The site to be bound mixes oily and polar chemistry on a small patch of strands and loops. The target's F13, L18, L34 and W35 offer hydrophobic surface, but they lie among the charges of K11, D16 and E21 and the amides of N9 and Q10. A binder has to cover the first group while giving the others suitable partners.

The target is an Acinetobacter protein containing a Rho termination factor N-terminal domain: MEYKQVRANQKGFYNDRLIQEGEVFSVPEDQTALWFDDVESKQPESKNPFSSMNKEALIQAAVEQGIQLTGAETKAQIIELLTAE

The starting design is a helical minibinder of 93 residues: SGMELALFNLVKSMSKEERQEVKSTVMVLVLDPDAKKEEERMLNTLRQELSDEDVEKIRMIVDMAREMLKNESKSTMKARLKAVFKAADKANQ

Backbone model:
């Protein structure tokens, strides 16, 4: 999941915590809300090729590397396994 | 509890997209006592995407939750509100 930085333009609630006006925090890149604005930044693009792959492609890549999956893994968990040592 | 059911029905009456926009405001107004002074500004922000009718539903939700807080801890109320929004999302699936 790609993330971006946003700034709260009023008090908010995110990820089980209260966010103060003006606070900068990270949200998924596709997430928007009326109470925060995108912060302009040039974040390095991920060079991880797996982040653009769908879950089926990730599962296949893991199987090819001999990684055992239960079928309940999230996309992020599979990517972590593929990029781990 | 009849009040909790009424709260759930109000939350459920909004669309999934509307609930996503309002959850932050509801949680803040209920859980942060310092937010009351900003309540009108926060509700006016929601009017950018929501009708006046929907904003009044949010006021009702907040008022009901504040009444429930008189007899419950903030941590219990936080968990109840999260469960109400989660249950409303499931009801629309």
């Amino acid at each position: 999941m790609e993330y971006k930085q946003v700034r709260a333009n009023q008090k908010g609630f995110y990820n089980d915590r209260l966010i103060q006006e003006g606070e900068v925090f990270s949200v998924p890149e596709d997430q928007t809300a009326l109470w925060f604005d995108d912060v302009e930044s040039k974040q390095p693009e991920s060079k991880n090729p797996f982040s653009s792959m769908n879950k089926e492609a990730l599962i296949q890549a893991a199987v090819e590397q001999g990684i055992q999956l239960t079928g309940a893994e999230t996309k992020a968990q599979i990517i972590e396994l593929l990029t781990a040592e | 509890s009849g009040m909790e059911l009424a709260l759930f029905n109000l939350v459920k009456s909004m669309s999934k997209e509307e609930r996503q926009e309002v959850k932050s405001t509801v949680m803040v107004l209920v859980l942060d006592p310092d937010a009351k002074k900003e309540e009108e500004r926060m509700l006016n922000t929601l009017r950018q995407e929501l009708s006046d009718e929907d904003v009044e539903k949010i006021r009702m939700i907040v008022d009901m939750a504040r009444e429930m807080l008189k007899n419950e801890s903030k941590s219990t109320m936080k968990a109840r509100l999260k469960a109400v929004f989660k249950a409303a999302d499931k009801a629309n699936q």

All structures and outcomes here are computed, with effects on binding inferred from how predicted interfaces score rather than from experiment. Each candidate is compared with its parent, the best design up to that point.

## Candidate 1: T45E

The binder's T45, in helix 3, hydrogen-bonds to the target's Q10 and rests against both Q10 and L34. Swapping it for glutamate is inferior by the score.

E45 only grazes Q10. The binder's R41 also loses its hydrogen bond to the target's N9 backbone, and its M42 leaves the target's K11. Threonine probably suits this spot because it offers a hydroxyl to an amide and a methyl to a leucine, which a long, charged side chain cannot reproduce.

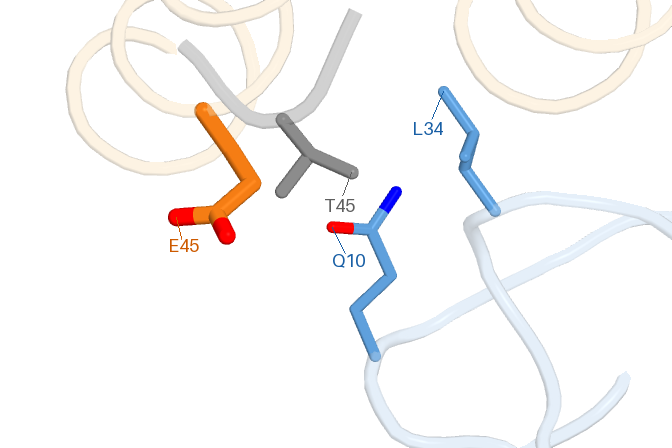
T45E beside the target's Q10 and L34, with the old side chain gray, the new one orange and target residues blue. Only one of the repeated predictions is pictured each time, with dashes for its possible hydrogen bonds; the discussion ignores those that don't recur across predictions.

## Candidate 2: V28Q

In helix 2, the binder's V28 nestles among the target's K11, G12, F13 and L18. With glutamine there, the candidate is far inferior by the score.

The prediction no longer places the binder reliably, so new contacts cannot be read. A longer, polar side chain may fit poorly where the target's glycine lets the two chains approach closely.

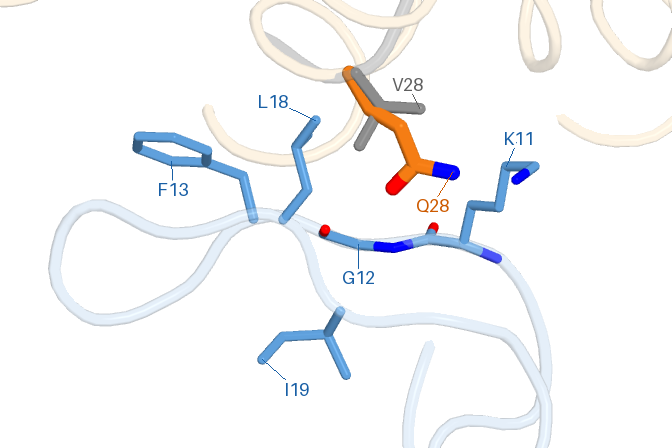
V28Q laid onto the parent's pose, near the target's K11, G12, F13, L18 and I19.

## Candidate 3: E21K

The binder's E21, also in helix 2, lies against the target's L34 and hydrogen-bonds to its backbone. Reversing the charge with lysine leaves the score about level, and the parent stays.

K21 makes no lasting contact with the target, and the binder's V28 slips off the target's L18. These contacts appear dispensable in this parent.

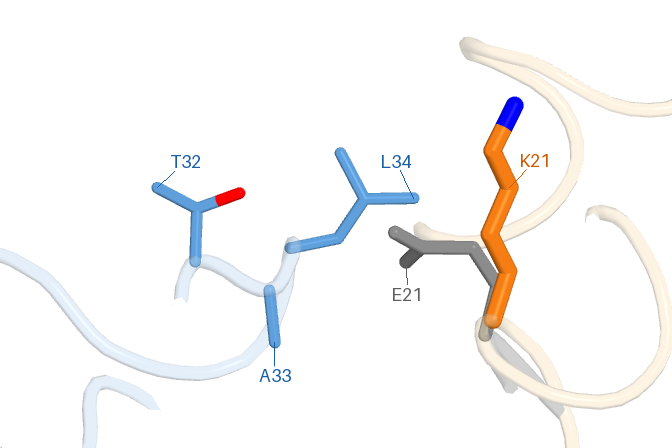
E21K with the target's T32, A33 and L34.

## Candidate 4: V28F

Phenylalanine replaces the binder's valine next to the target's K11, G12, F13 and L18. By the score, the result is far inferior.

Again the binding pose is uncertain. Since phenylalanine is hydrophobic, polarity alone cannot account for the trouble at this position, and bulk is the likelier common cause.

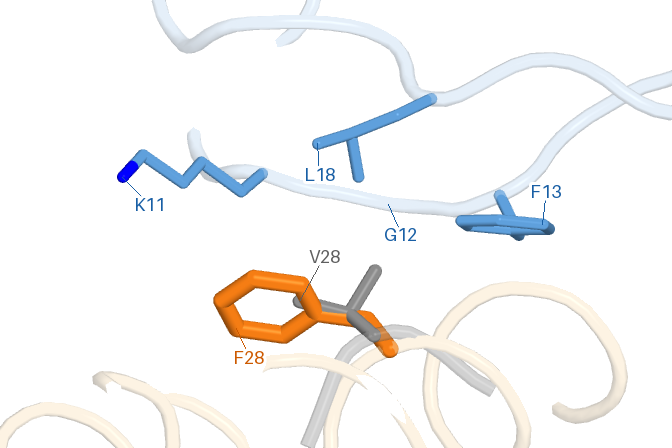
V28F among the target's K11, G12, F13 and L18.

## Candidate 5: M27L and V28K

Two neighbors in the binder's helix 2 change together: M27, which leans on the target's F13, becomes leucine, and V28, beside K11, G12, F13 and L18, becomes lysine. The pair proves far inferior by the score.

No dependable pose emerges. A long, positive side chain near the target's K11 is a plausible cause, but the two swaps cannot be separated, so M27L remains unjudged.

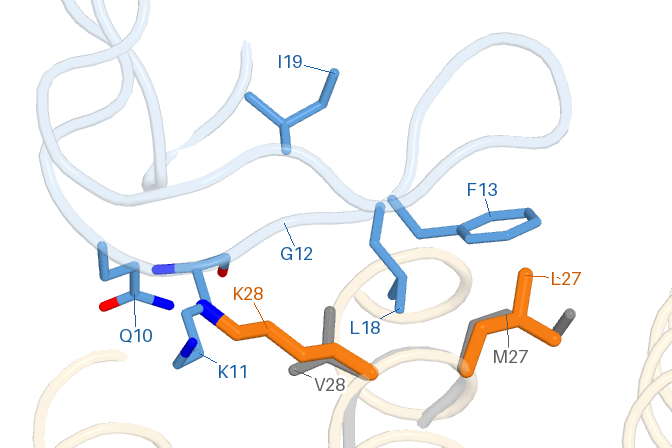
V28K and M27L laid onto the parent's pose, with the target's Q10, K11, G12, F13, L18 and I19.

## Candidate 6: A35V and T45I

In the binder's helix 3, A35, which just brushes the target's K11, becomes valine, while T45, the partner of the target's Q10 and L34, becomes isoleucine. This candidate is inferior by the score.

V35 has no consistent contact, and I45 keeps L34 but gives up Q10. The binder's E38 and M42 leave the target's K11, and its R41 loses the bond to the N9 backbone. The resemblance to T45E suggests that threonine's hydroxyl helps seat this helix, though A35V may share the blame.

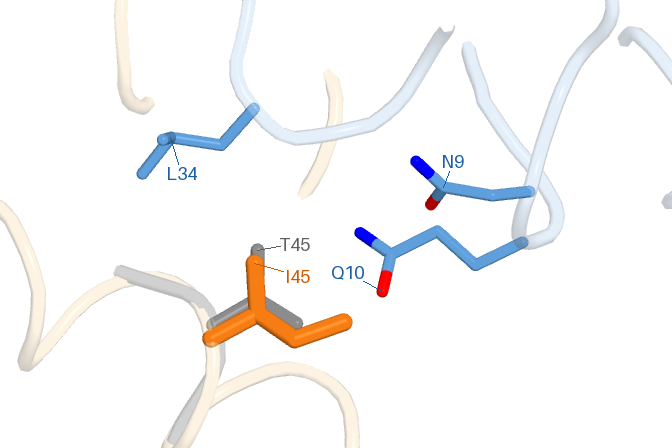
T45I with the target's N9, Q10 and L34, the old binder laid onto the new pose.

## Candidate 7: L46V and E49S

Further along helix 3, the binder's L46 skims the target's L34, and its E49 lies against the same leucine. Shortening them to valine and serine gives a roughly unchanged score, so neither swap is kept.

V46 loses touch with the target, S49 hardly reaches L34, and the binder's M42 comes away from the target's Q10. The original pair seems to add little at this edge.

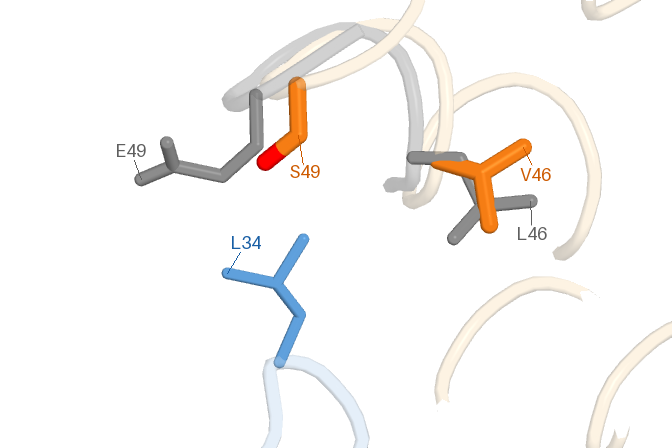
E49S and L46V near the target's L34.

## Candidate 8: V28I and L46M

Isoleucine adds one carbon to the binder's V28, beside the target's K11, G12, F13 and L18, and methionine replaces L46, at the fringe of the target's L34. The score rates the combination inferior.

I28 holds K11, G12 and L18 but not F13, while M46 now settles against L34. The binder's E38 and M42 both lose the target's K11. Even slight extra bulk at 28 may shift the binder, although neither swap is tested alone.

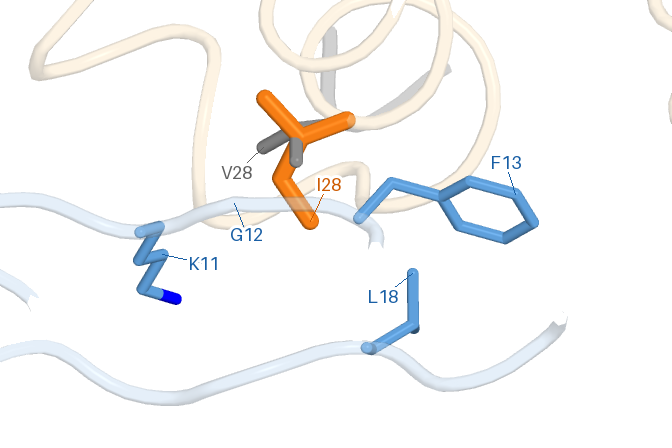
V28I with the target's K11, G12, F13 and L18.

## Candidate 9: D54K

The binder's D54 sits in helix 4 and has no regular contact with the target. Lysine here is superior by the score, and this candidate becomes the parent.

K54 does not engage the target either, and the binder's M42 loses its contact with the target's Q10, so the contacts do not explain the gain. A more positive binder might complement the target's acidic residues at a distance, but that is conjecture.

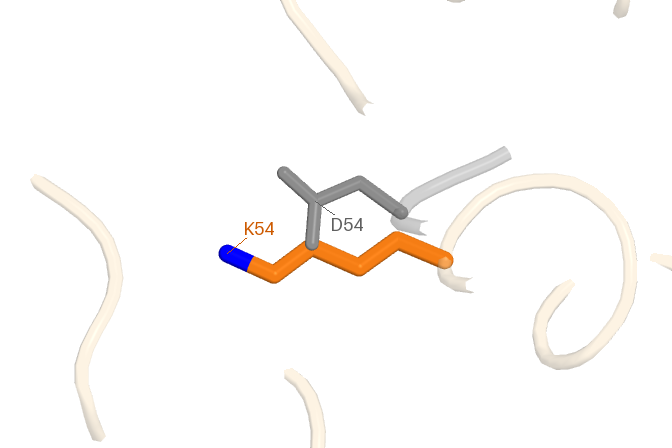
D54K, with no target residue close enough to draw.

## Candidate 10: E49I and K90L

The binder's E49, against the target's L34, becomes isoleucine, and its K90, in helix 5 and clear of the target, becomes leucine. Together they are superior by the score, and both pass into the new parent.

I49 keeps the L34 contact, L90 stays off the interface, and the binder's Q48 loses a contact it has with L34 in the previous parent. A hydrocarbon side chain is a more natural neighbor for leucine than a carboxylate, which may explain the gain, but K90L could also contribute.

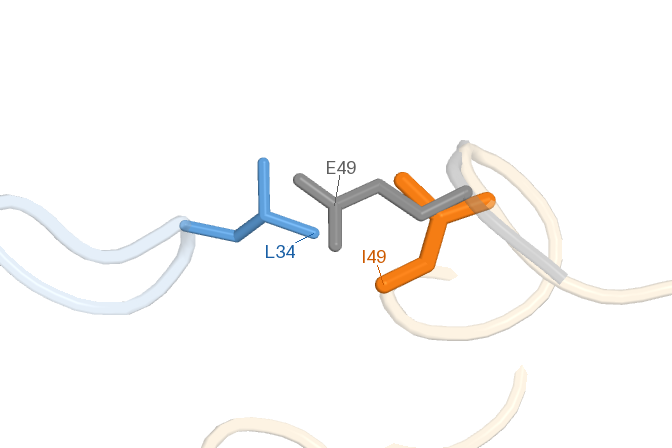
E49I beside the target's L34.

## Candidate 11: E21N

In this parent, the binder's E21 touches the target's A33 and L34 and hydrogen-bonds to the L34 backbone. Asparagine is comparable by the score and is not carried forward.

N21 preserves all of these interactions. The binder's Q48 regains the target's L34, while its A35 loses the target's K11. A neutral amide can apparently do the job, so negative charge seems unnecessary here.

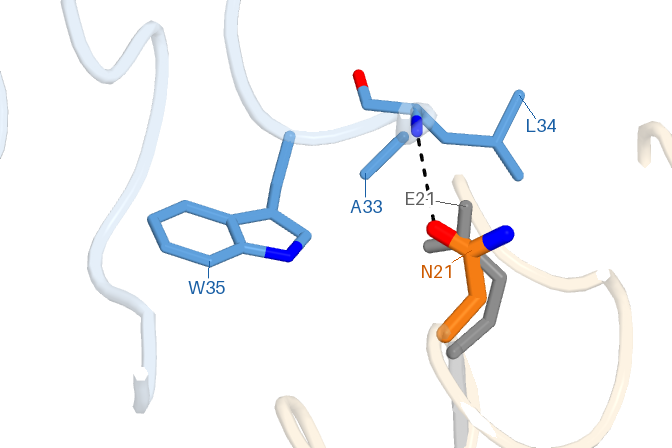
E21N with the target's A33, L34 and W35.

## Candidate 12: R41K and K78Q

The binder's R41, in helix 3, hydrogen-bonds to the target's N9 backbone and forms a salt bridge with the target's E21. Its K78, in helix 5, touches the target's F13 and D16, holding D16 by a salt bridge and a backbone hydrogen bond. Changing them to lysine and glutamine, respectively, is inferior by the score.

K41 keeps the salt bridge but drops N9, Q78 retains only F13, and the binder's K23 leaves F13. Arginine's broad guanidinium can serve two partners more readily than lysine's amine, and neutral glutamine cannot form a salt bridge. Either loss, or both, could be responsible.

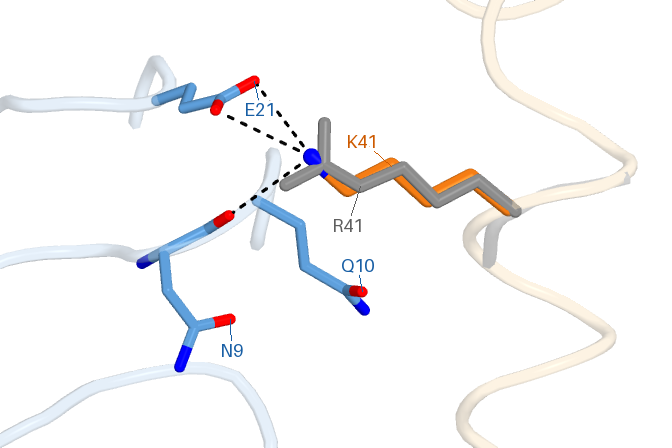
R41K with the target's N9, Q10 and E21.

## Candidate 13: M68A

The binder's M68, in helix 4, has no persistent contact with the target. Trimming it to alanine yields a design superior by the score, which takes over as parent.

A68 is likewise off the interface, and no contacts change to explain the gain. Alanine favors helices, so an effect on the binder's own fold is possible.

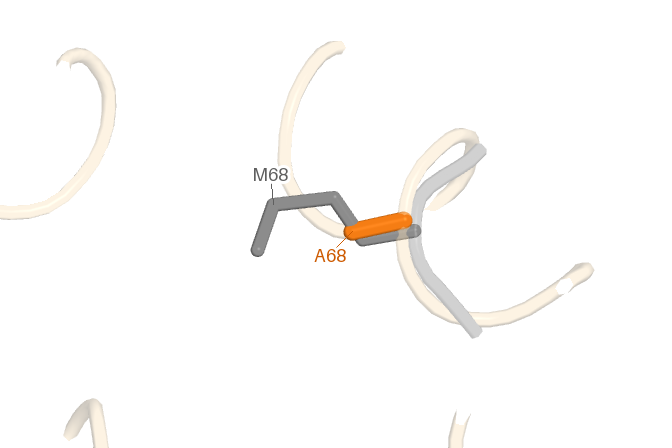
M68A, with no target residue near enough to be shown.

## Candidate 14: V28L

The binder's V28 now rests on the target's K11 and G12. Leucine in its place is far inferior by the score.

L28 keeps both and reaches the target's L18, as does the binder's L31, yet the added contact is no guide to the outcome. Every replacement tried at 28 is larger than valine, which suggests limited room, although the contacts themselves reveal no clash.

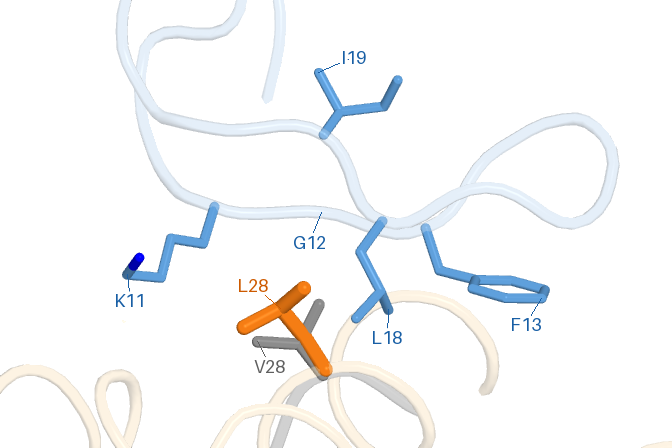
V28L among the target's K11, G12, F13, L18 and I19.

## Candidate 15: E21R

Arginine replaces the binder's E21, which lies against the target's A33 and L34 and bonds to the L34 backbone. This swap comes out far inferior by the score.

R21 still touches both residues but loses the hydrogen bond. Neither that loss nor positive charge is a full explanation, because lysine shares both and is tolerated in the starting design. The bulkier guanidinium or the different parent may matter.

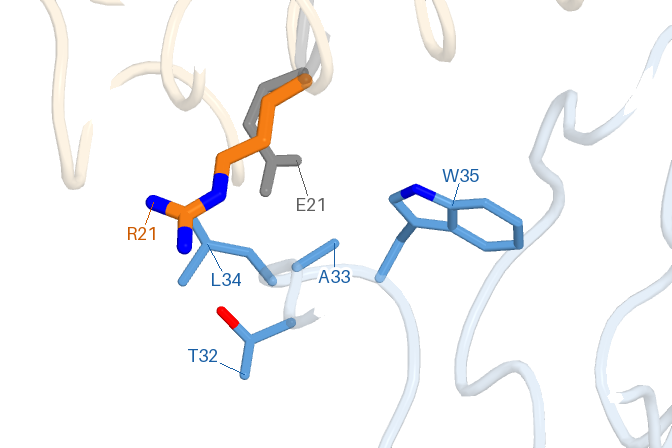
E21R with the target's T32, A33, L34 and W35.

## Candidate 16: M3P

The binder's M3, at the start of helix 1, does not engage the target. With proline the score is essentially the same, and the parent is retained.

P3 also stays clear of the target. Proline is often tolerated in the first turn of a helix, which may be why it costs little.

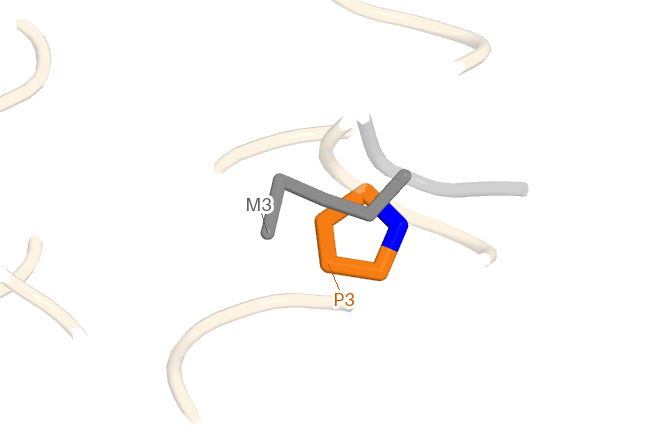
M3P, with no target residue within drawing range.

## The resulting design

The best design overall is candidate 13, carrying E49I, D54K, M68A and K90L. It is far superior to the start by the score, and its interface is predicted with confidence, although only I49 among the swapped residues touches the target.

Its sequence is: SGMELALFNLVKSMSKEERQEVKSTVMVLVLDPDAKKEEERMLNTLRQILSDEKVEKIRMIVDMAREALKNESKSTMKARLKAVFKAADLANQ

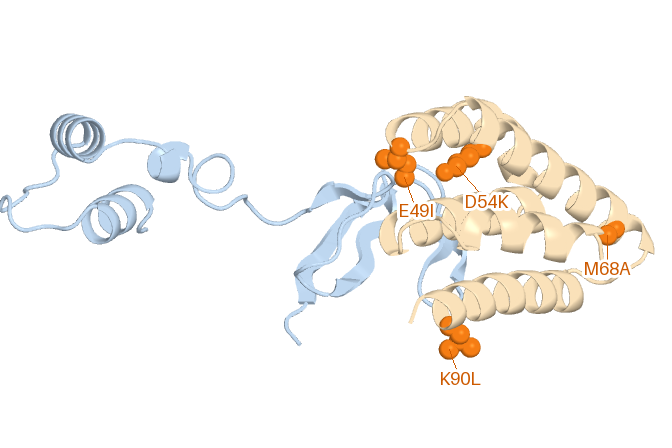
The final complex, with the target pale blue, the binder pale orange and side chains that differ from the start as orange spheres.

## What this target wants

The predictions favor a small hydrophobic side chain at binder position 28, against the target's K11 and G12. Valine is the best tried, and every candidate with something larger is inferior, whether that side chain is polar or oily. Nearby, the binder's S24 hydrogen-bonds to the target's W35 and F13 backbone, while its K23 and M27 cover F13; none of these three is tested alone.

Along helix 3, the predictions favor threonine at 45, bridging the target's Q10 and L34, over glutamate or, less certainly, isoleucine. Isoleucine at 49 appears to suit L34. Binder position 21 accepts glutamate or asparagine to bond with the L34 backbone, but arginine is best avoided.

The modelled interface also pairs opposite charges: the binder's R41 with the target's E21, its K78 and K82 with the target's D16, and its D32 with the target's K11. Arginine at 41 and lysine at 78 are worth keeping, since changing them together weakens predicted binding. Beyond these positions, the predictions favor the off-interface swaps D54K and M68A, for reasons the contacts leave open.